The target is a DNA-binding helix-turn-helix protein from Bacillota, possibly a single domain of it: MKPMYVSINSEKTGANLKSLFKNNGYSVRDIQLVMGFENPQSIYKWLSGRSLPSLDNLVILSKVLHTTIEDILVIDGDVVFLFFIRNNLR

The starting binder is a nanobody, numbered sequentially along its chain: QVQLVESGGGLVQAEGSLRLSCLVSGDISSFNVVGWYRQAPGKQREFVARIIPFGITDYADSVRGRFTISKDNSKKTLYLQMGSLQPEDTAVYYCRLEGRSDYWGQGTQVTVSS

In silico complex, binder last:
């Protein structure tokens, strides 16, 4: 018997962020300024999936993207767990 | 549909000032990014100024310190105050609203004479 496995898919989360930026009319520069970053390198790492935004960054992103942190994140895991969280996101 | 009506353009001498207005038929606050762009003859349209979330403003380097963007949500109007105008500021100026939809104004001509 295995423990339940959950992970965040960083590549798909990055692709989702890219779509969310586009659908909300944001450039990378806009997000850089909103986040208070001196350069866009962290944002490009998020979009490519090389890193995830921190929890603090996700709070800001969820507000400016008009969505939830869970909708930003792409979650992989056991089928039972994914079914449970998808039905509770209402 | 949202409609944008620009005004305030015209002919002005170098070192002069103009204030552009963009009257919006809808609620400006429903847009994530609002701003001004310009296009000089024979050139590509370029960014001038924008307001992004949290009231943060951003300017092209060529206008920083001379131009000021602002908005008045109650009057449904976006403004561009242009000071210390130079002939190279001559262009058609466009307002733009960005969010889930993207709208452009028709443009207003600004001509700065020497």
């Amino acid at each position: 018997m295995k423990p339940m496995y959950v992970s965040i898919n960083s590549e798909k989360t990055g692709a989702n962020l890219k779509s969310l930026f586009k659908n909300n009319g944001y450039s990378v520069r806009d997000i850089q300024l909103v986040m208070g970053f001196e350069n866009p390198q962290s944002i490009y790492k998020w979009l490519s999936g090389r890193s995830l935004p921190s929890l603090d960054n996700l709070v800001i992103l969820s507000k400016v993207l008009h969505t939830t942190i869970e909708d930003i994140l792409v979650i992989d895991g056991d089928v039972v767990f994914l079914f449970f969280i998808r039905n509770n996101l209402r | 549909q949202v409609q944008l009506v620009e005004s305030g353009g015209g002919l002005v001498q170098a070192e002069g000032s103009l204030r552009l207005s963009c009257l919006v038929s809808g609620d400006i606050s429903s847009f994530n990014v609002v701003g001004w762009y310009r296009q000089a003859p024979g050139k590509q349209r370029e960014f001038v100024a924008r307001i992004i979330p949290f009231g943060i403003t951003d300017y092209a380097d060529s206008v920083r310190g001379r131009f000021t963007i602002s908005k008045d949500n109650s009057k449904k109007t976006l403004y561009l105050q242009m000071g210390s105008l130079q002939p190279e500021d001559t262009a058609v100026y466009y307002c733009r609203l960005e969010g889930r939809s993207d709208y452009w104004g028709q443009g207003t001509q600004v001509t700065v004479s020497s």

In CDR1, the binder's N32 hydrogen-bonds to target N24, Y26 and H66, and V33 rests against Y26. In CDR2, I52, P53, F54 and I56 cover a largely hydrophobic patch that includes target L33, V34 and V64. Binder R50 and D58 form salt bridges with target D30 and R29, respectively, and G99 in CDR3 makes a backbone hydrogen bond with target G25.

All structures and binding changes here are computed, not measured. Each mutant is compared with the parent sequence, meaning the best design so far.

What is the expected effect of V33I+E98T on binding?

Prediction: Likely improved. The larger I33 keeps the contact with target Y26 and also reaches D30. In CDR3, E98 only grazes target N24 and G25, whereas T98 settles against G25. A closer fit may outweigh the loss of binder D58's salt bridge, though neither swap can be credited alone. Both enter the parent sequence.

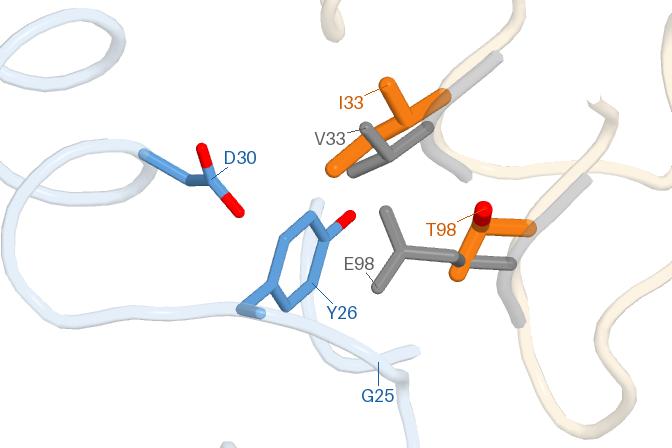
V33I+E98T beside target G25, Y26 and D30, with old side chains in gray, new ones in orange and target residues in blue. Throughout, dashed lines are the polar contacts of just the one model drawn; the text counts only contacts that most of the models share.

Does N32W leave binding unchanged?

Prediction: No, binding goes down. Tryptophan gives up asparagine's hydrogen bonds to target N24, Y26 and H66 and only leans on H66. The pose shifts, bringing binder F31 against target K63, V64 and H66 while I52 leaves L33. In this background, the large ring seems to fit only by displacing the binder. The swap is dropped.

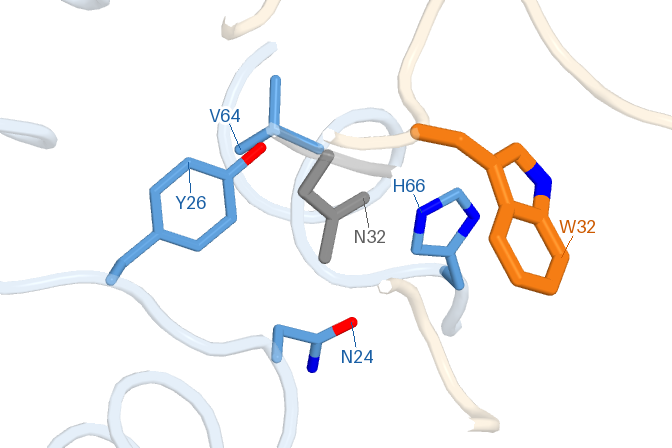
N32W with target N24, Y26, V64 and H66.

Is the F54Y+T98S mutant a weaker or stronger partner for the target?

Prediction: Much weaker, it appears, and no reliable pose emerges. In the parent sequence, F54 lies against target V34, I60 and V64, where tyrosine's hydroxyl could be costly to bury. Serine also lacks the methyl group of T98, which touches target G25. Either swap could be responsible, and neither is kept.

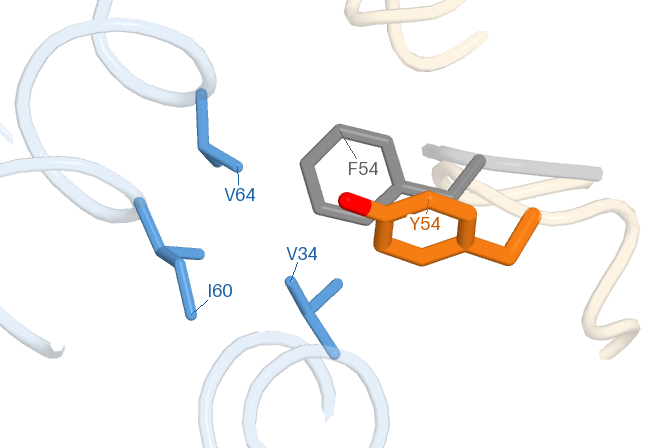
F54Y with target V34, I60 and V64.

Does I33P+G99P improve binding to the target?

Prediction: No, it makes binding far worse, and the binder cannot be placed with confidence. I33 normally contacts target Y26 and D30, and G99 bonds backbone to backbone with G25. Proline restricts the backbone and has no amide hydrogen to donate, so it could disrupt either site. The parent sequence stands.

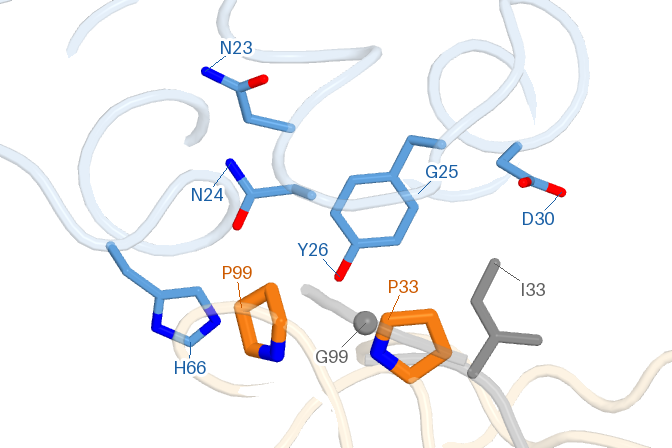
I33P+G99P near target N24, G25, Y26 and D30.

Is N32W+R50K a good idea or a bad idea for binding?

Prediction: A good idea, as modelled affinity rises. This time W32 retains the hydrogen bond to target N24's backbone and lies against N24, Y26 and H66. K50 keeps the salt bridge to target D30 without arginine's close approach to the like-charged R29, and binder D58 pairs with R29 again. Since N32W alone ranks lower, R50K makes the difference, perhaps by easing repulsion, although it is not tested by itself. Both swaps are carried forward.

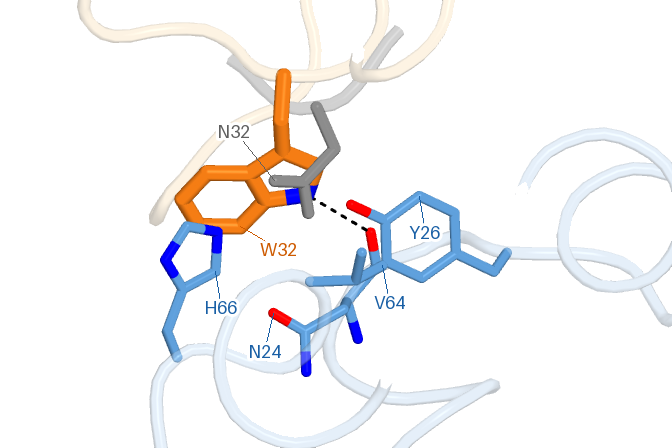
N32W amid target N24, Y26, V64 and H66.

How is D58K expected to compare with the parent sequence?

Prediction: Likely much impaired. Binder D58 pairs with target R29 and touches L33, though it sits near the like-charged D30. Lysine reverses the arrangement, pairing with D30 and facing R29's positive charge. Binder W32 also loses its hold on N24 and Y26. A bridge to D30, which binder K50 already serves, seems a poor substitute for one to R29. D58 stays.

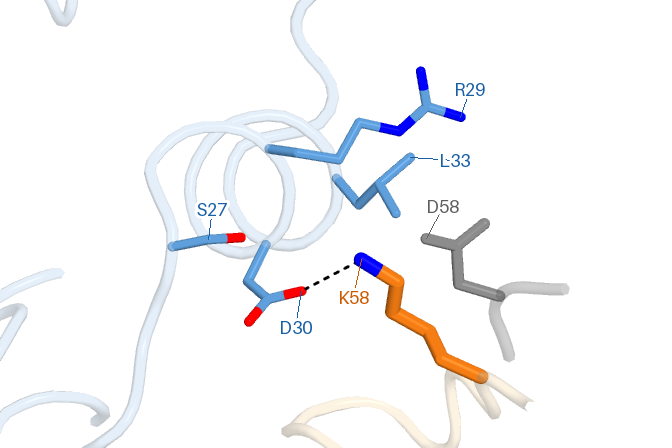
D58K with target S27, R29, D30 and L33.

Does D58N leave binding unchanged?

Prediction: No, binding drops sharply. Asparagine is about the size of aspartate but neutral, and it trades the salt bridge with target R29 for a hydrogen bond to D30. Binder I52 and F54 also slip off L33 and I60, respectively. Together with D58K, this suggests that the negative charge facing R29 matters. The swap is discarded.

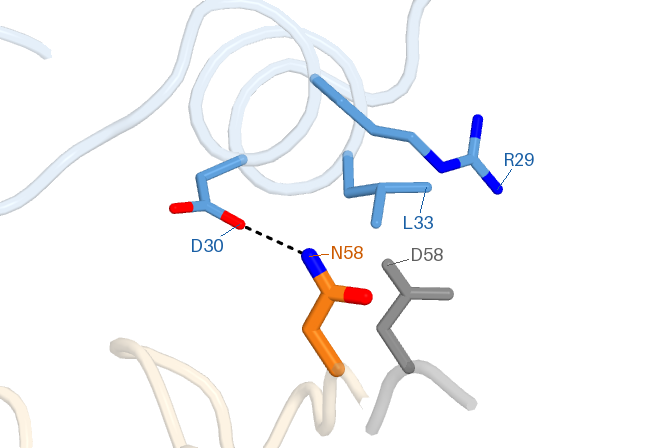
D58N with target R29, D30 and L33.

Does T98K make a weaker or stronger partner for the target?

Prediction: Stronger, it appears. In the current parent sequence, T98 hardly reaches target N24 and G25. The longer lysine lies along both and hydrogen-bonds to the backbone of N23. That added reach plausibly explains the gain, even though binder F54 loses contact with I60. K98 joins the parent sequence.

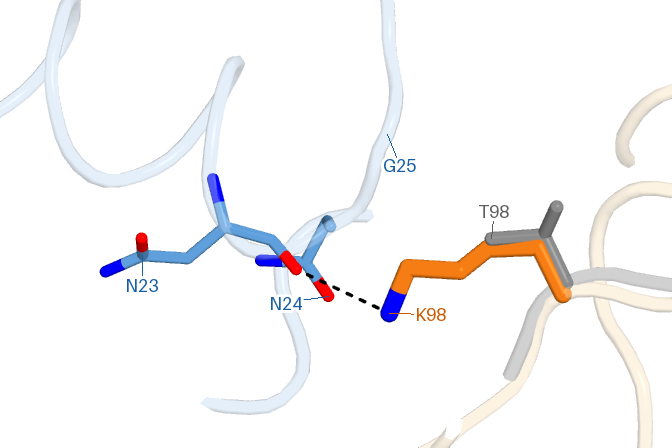
T98K beside target N23, N24 and G25.

Does I33S+I52N improve binding to the target?

Prediction: No, it makes binding far worse and leaves no dependable pose. Binder I33 sits against target G25 and Y26, while I52 spans D30, L33 and V34. Polar replacements probably remove useful hydrophobic surface from both CDR1 and CDR2, though their shares of the loss cannot be separated. Both isoleucines remain.

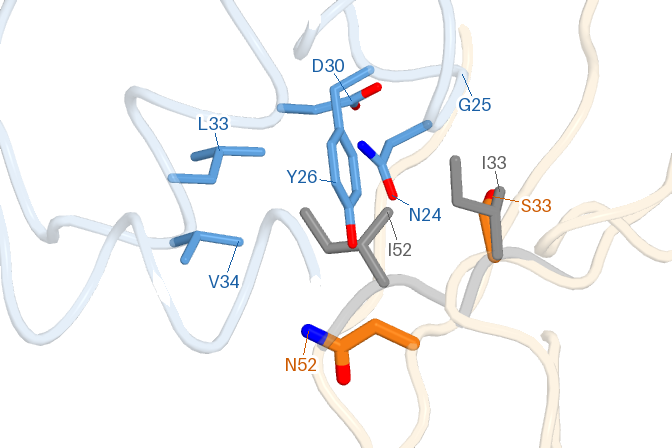
I33S+I52N laid onto the parent sequence's pose, near target G25, Y26, D30, L33 and V34.

What about P53S+I56P, a good or bad idea for binding?

Prediction: A bad idea, with a large drop in computed binding. P53 nestles against target Y26 and V34, whereas serine offers a hydrogen bond to Y26 in place of that packing. P56 still touches target L33, as isoleucine does. Moving a proline along CDR2 may alter the loop's preferred shape as well as its fit. Neither swap is adopted.

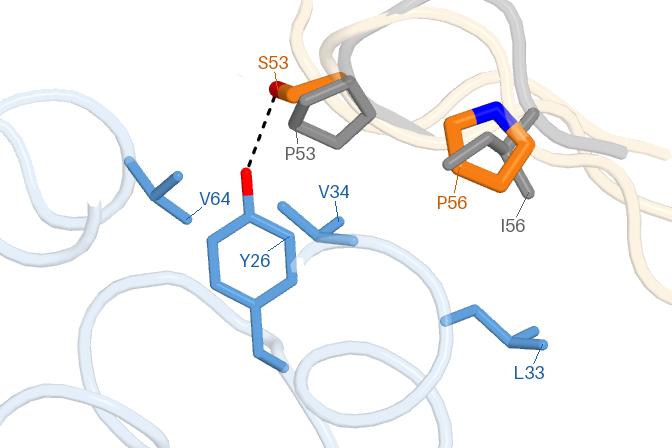
P53S+I56P with target Y26, L33, V34 and V64.

What outcome is expected for W32H?

Prediction: Binding is likely comparable to that of the parent sequence. Histidine preserves the hydrogen bond to target N24's backbone and the contacts with Y26 and H66, although it no longer lies against N24. A smaller ring with a hydrogen-bond donor appears sufficient here. With no clear gain, W32 stays.

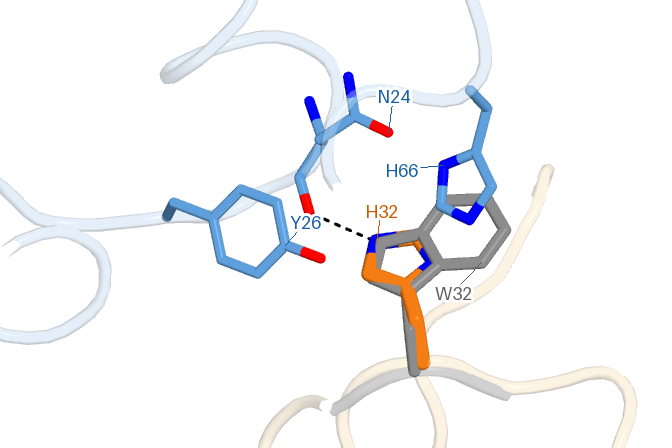
W32H with target N24, Y26 and H66.

Does I52Q leave binding unchanged?

Prediction: No, binding falls steeply, and no trustworthy pose is found. This single swap isolates I52, which rests on target D30, L33 and V34. Glutamine's polar amide is presumably a poor match for the leucine and valine, a reading that also fits the earlier mutant containing I52N. I52 is retained.

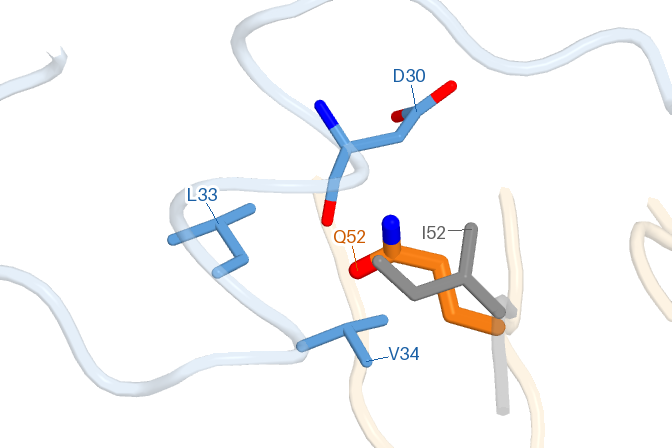
I52Q laid onto the parent sequence's pose, with target D30, L33 and V34.

Is the P53G+I56V mutant a weaker or stronger partner?

Prediction: Weaker, it appears. Without the proline ring, G53 only brushes target Y26 and V34, while the shorter V56 still reaches L33. Binder I52 moves off L33 and onto Y26. Looser packing and a more flexible loop are plausible causes, but neither swap is tested alone. The parent sequence is unchanged.

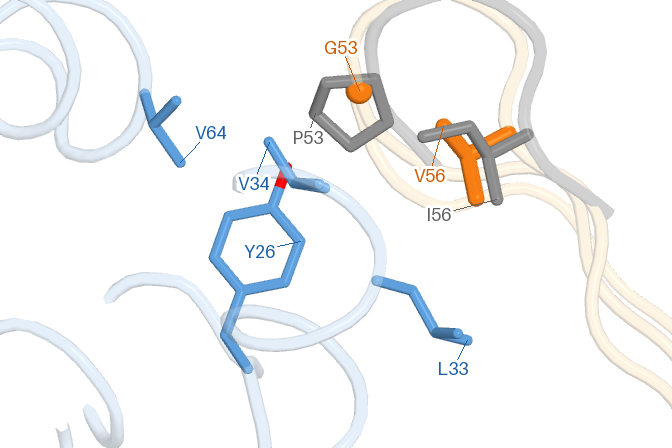
P53G+I56V with target Y26, L33, V34 and V64.

Does K98R improve binding to the target?

Prediction: No, it is roughly neutral. Arginine keeps the hydrogen bond to target N23's backbone and the contact with G25, giving up the packing against N24, while binder F54 regains I60. Either long, positively charged side chain seems able to reach this stretch of backbone. K98 stays.

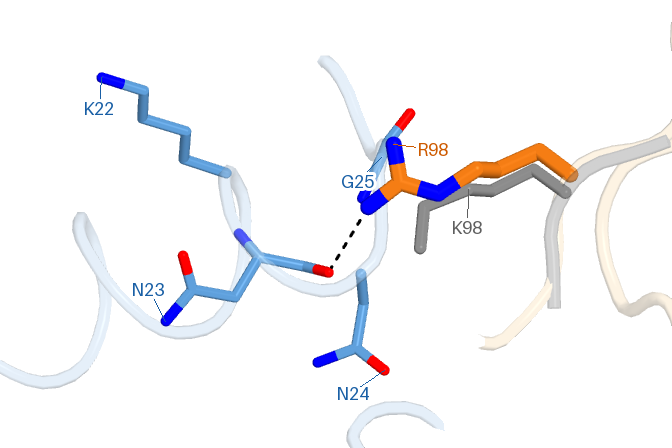
K98R beside target K22, N23, N24 and G25.

Is I52Q+P53A a good or bad idea for binding?

Prediction: A bad idea, as modelled binding falls a long way and the pose becomes uncertain. In the parent sequence, these neighbors together cover target Y26, D30, L33 and V34. I52Q alone has a similar effect, so the result shows only that P53A does not rescue it. Both swaps are set aside.

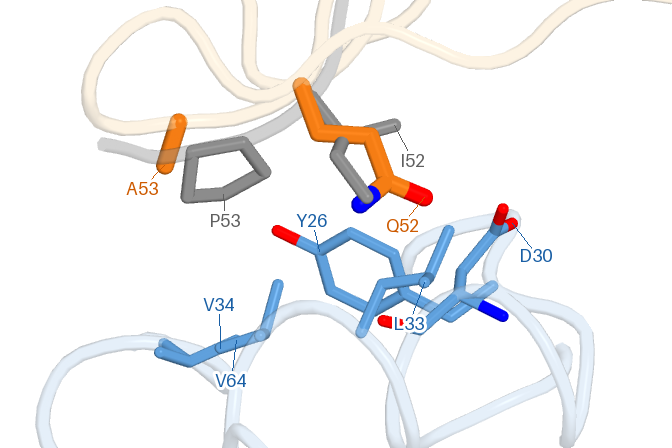
I52Q+P53A laid onto the parent sequence's pose, with target Y26, D30, L33, V34 and V64.

How is W32Y+I56Y expected to affect binding?

Prediction: It is likely much impaired. Y32 keeps tryptophan's contacts with target N24, Y26 and H66 and adds a hydrogen bond to N24. Y56 touches V34 as well as L33, while binder K98 loses G25. These contacts do not explain so large a drop, and the cause cannot be assigned to either tyrosine. The parent sequence stands.

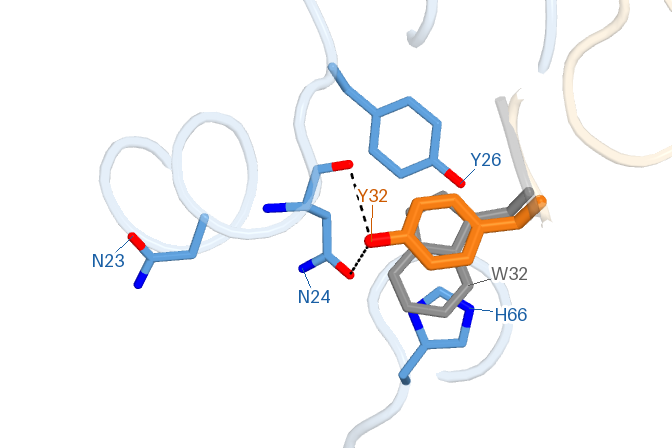
W32Y with target N23, N24, Y26 and H66.

Does W32S+D58E leave binding unchanged?

Prediction: No, binding goes down. S32 hydrogen-bonds to target N24 and H66, but loses the bond to N24's backbone and the ring's packing against H66. E58 preserves the salt bridge with R29 and the contact with L33, though binder I52 comes away from L33. Either the missing ring or the longer acid could be responsible. Neither is kept.

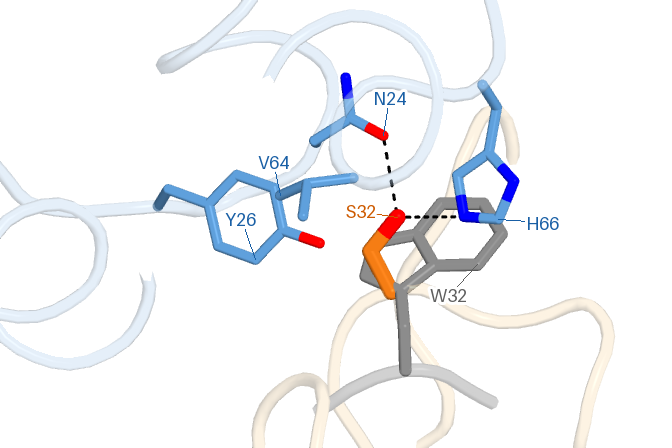
W32S with target N24, Y26, V64 and H66.

The best design overall is the one reached with T98K. It differs from the start by N32W+V33I+R50K+E98K, is predicted to bind far better, and has a confidently modelled interface: QVQLVESGGGLVQAEGSLRLSCLVSGDISSFWIVGWYRQAPGKQREFVAKIIPFGITDYADSVRGRFTISKDNSKKTLYLQMGSLQPEDTAVYYCRLKGRSDYWGQGTQVTVSS

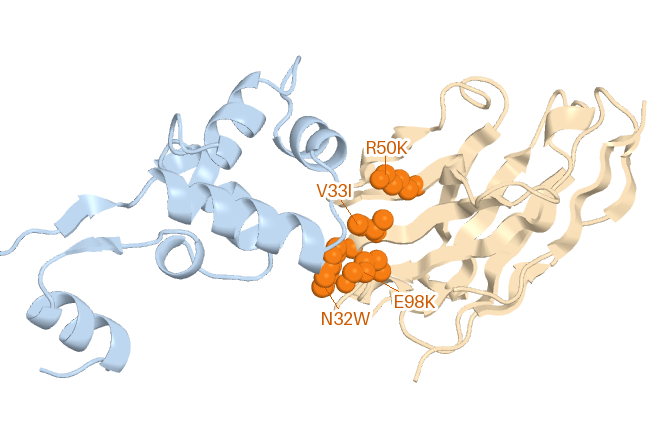
The final complex, with the target in pale blue, the binder in pale orange and side chains that differ from the start as orange spheres.

What does this target want from a binder?

The predictions favor a hydrophobic CDR2 over target L33, V34 and V64. Binder I52 has the clearest support. P53, F54 and I56 also look worth keeping, although each is changed only alongside another swap.

At target R29 and D30, they favor complementary charges, with aspartate at binder position 58 facing R29 and lysine at 50 facing D30.

Along the target loop from N24 to Y26, they favor tryptophan or histidine at binder position 32, in the presence of K50, bonding to N24's backbone and lying against Y26 and H66. The best design also has isoleucine at 33 against G25 and Y26, and retains G99. At 98, lysine or arginine supplies the length to reach target N23's backbone.

The changes to avoid, by these predictions, are a polar side chain at 52, a neutral or positive one at 58, and W32 while R50 remains. New prolines and tyrosines at the interface also warrant caution, since every paired mutant containing them is predicted to bind far worse.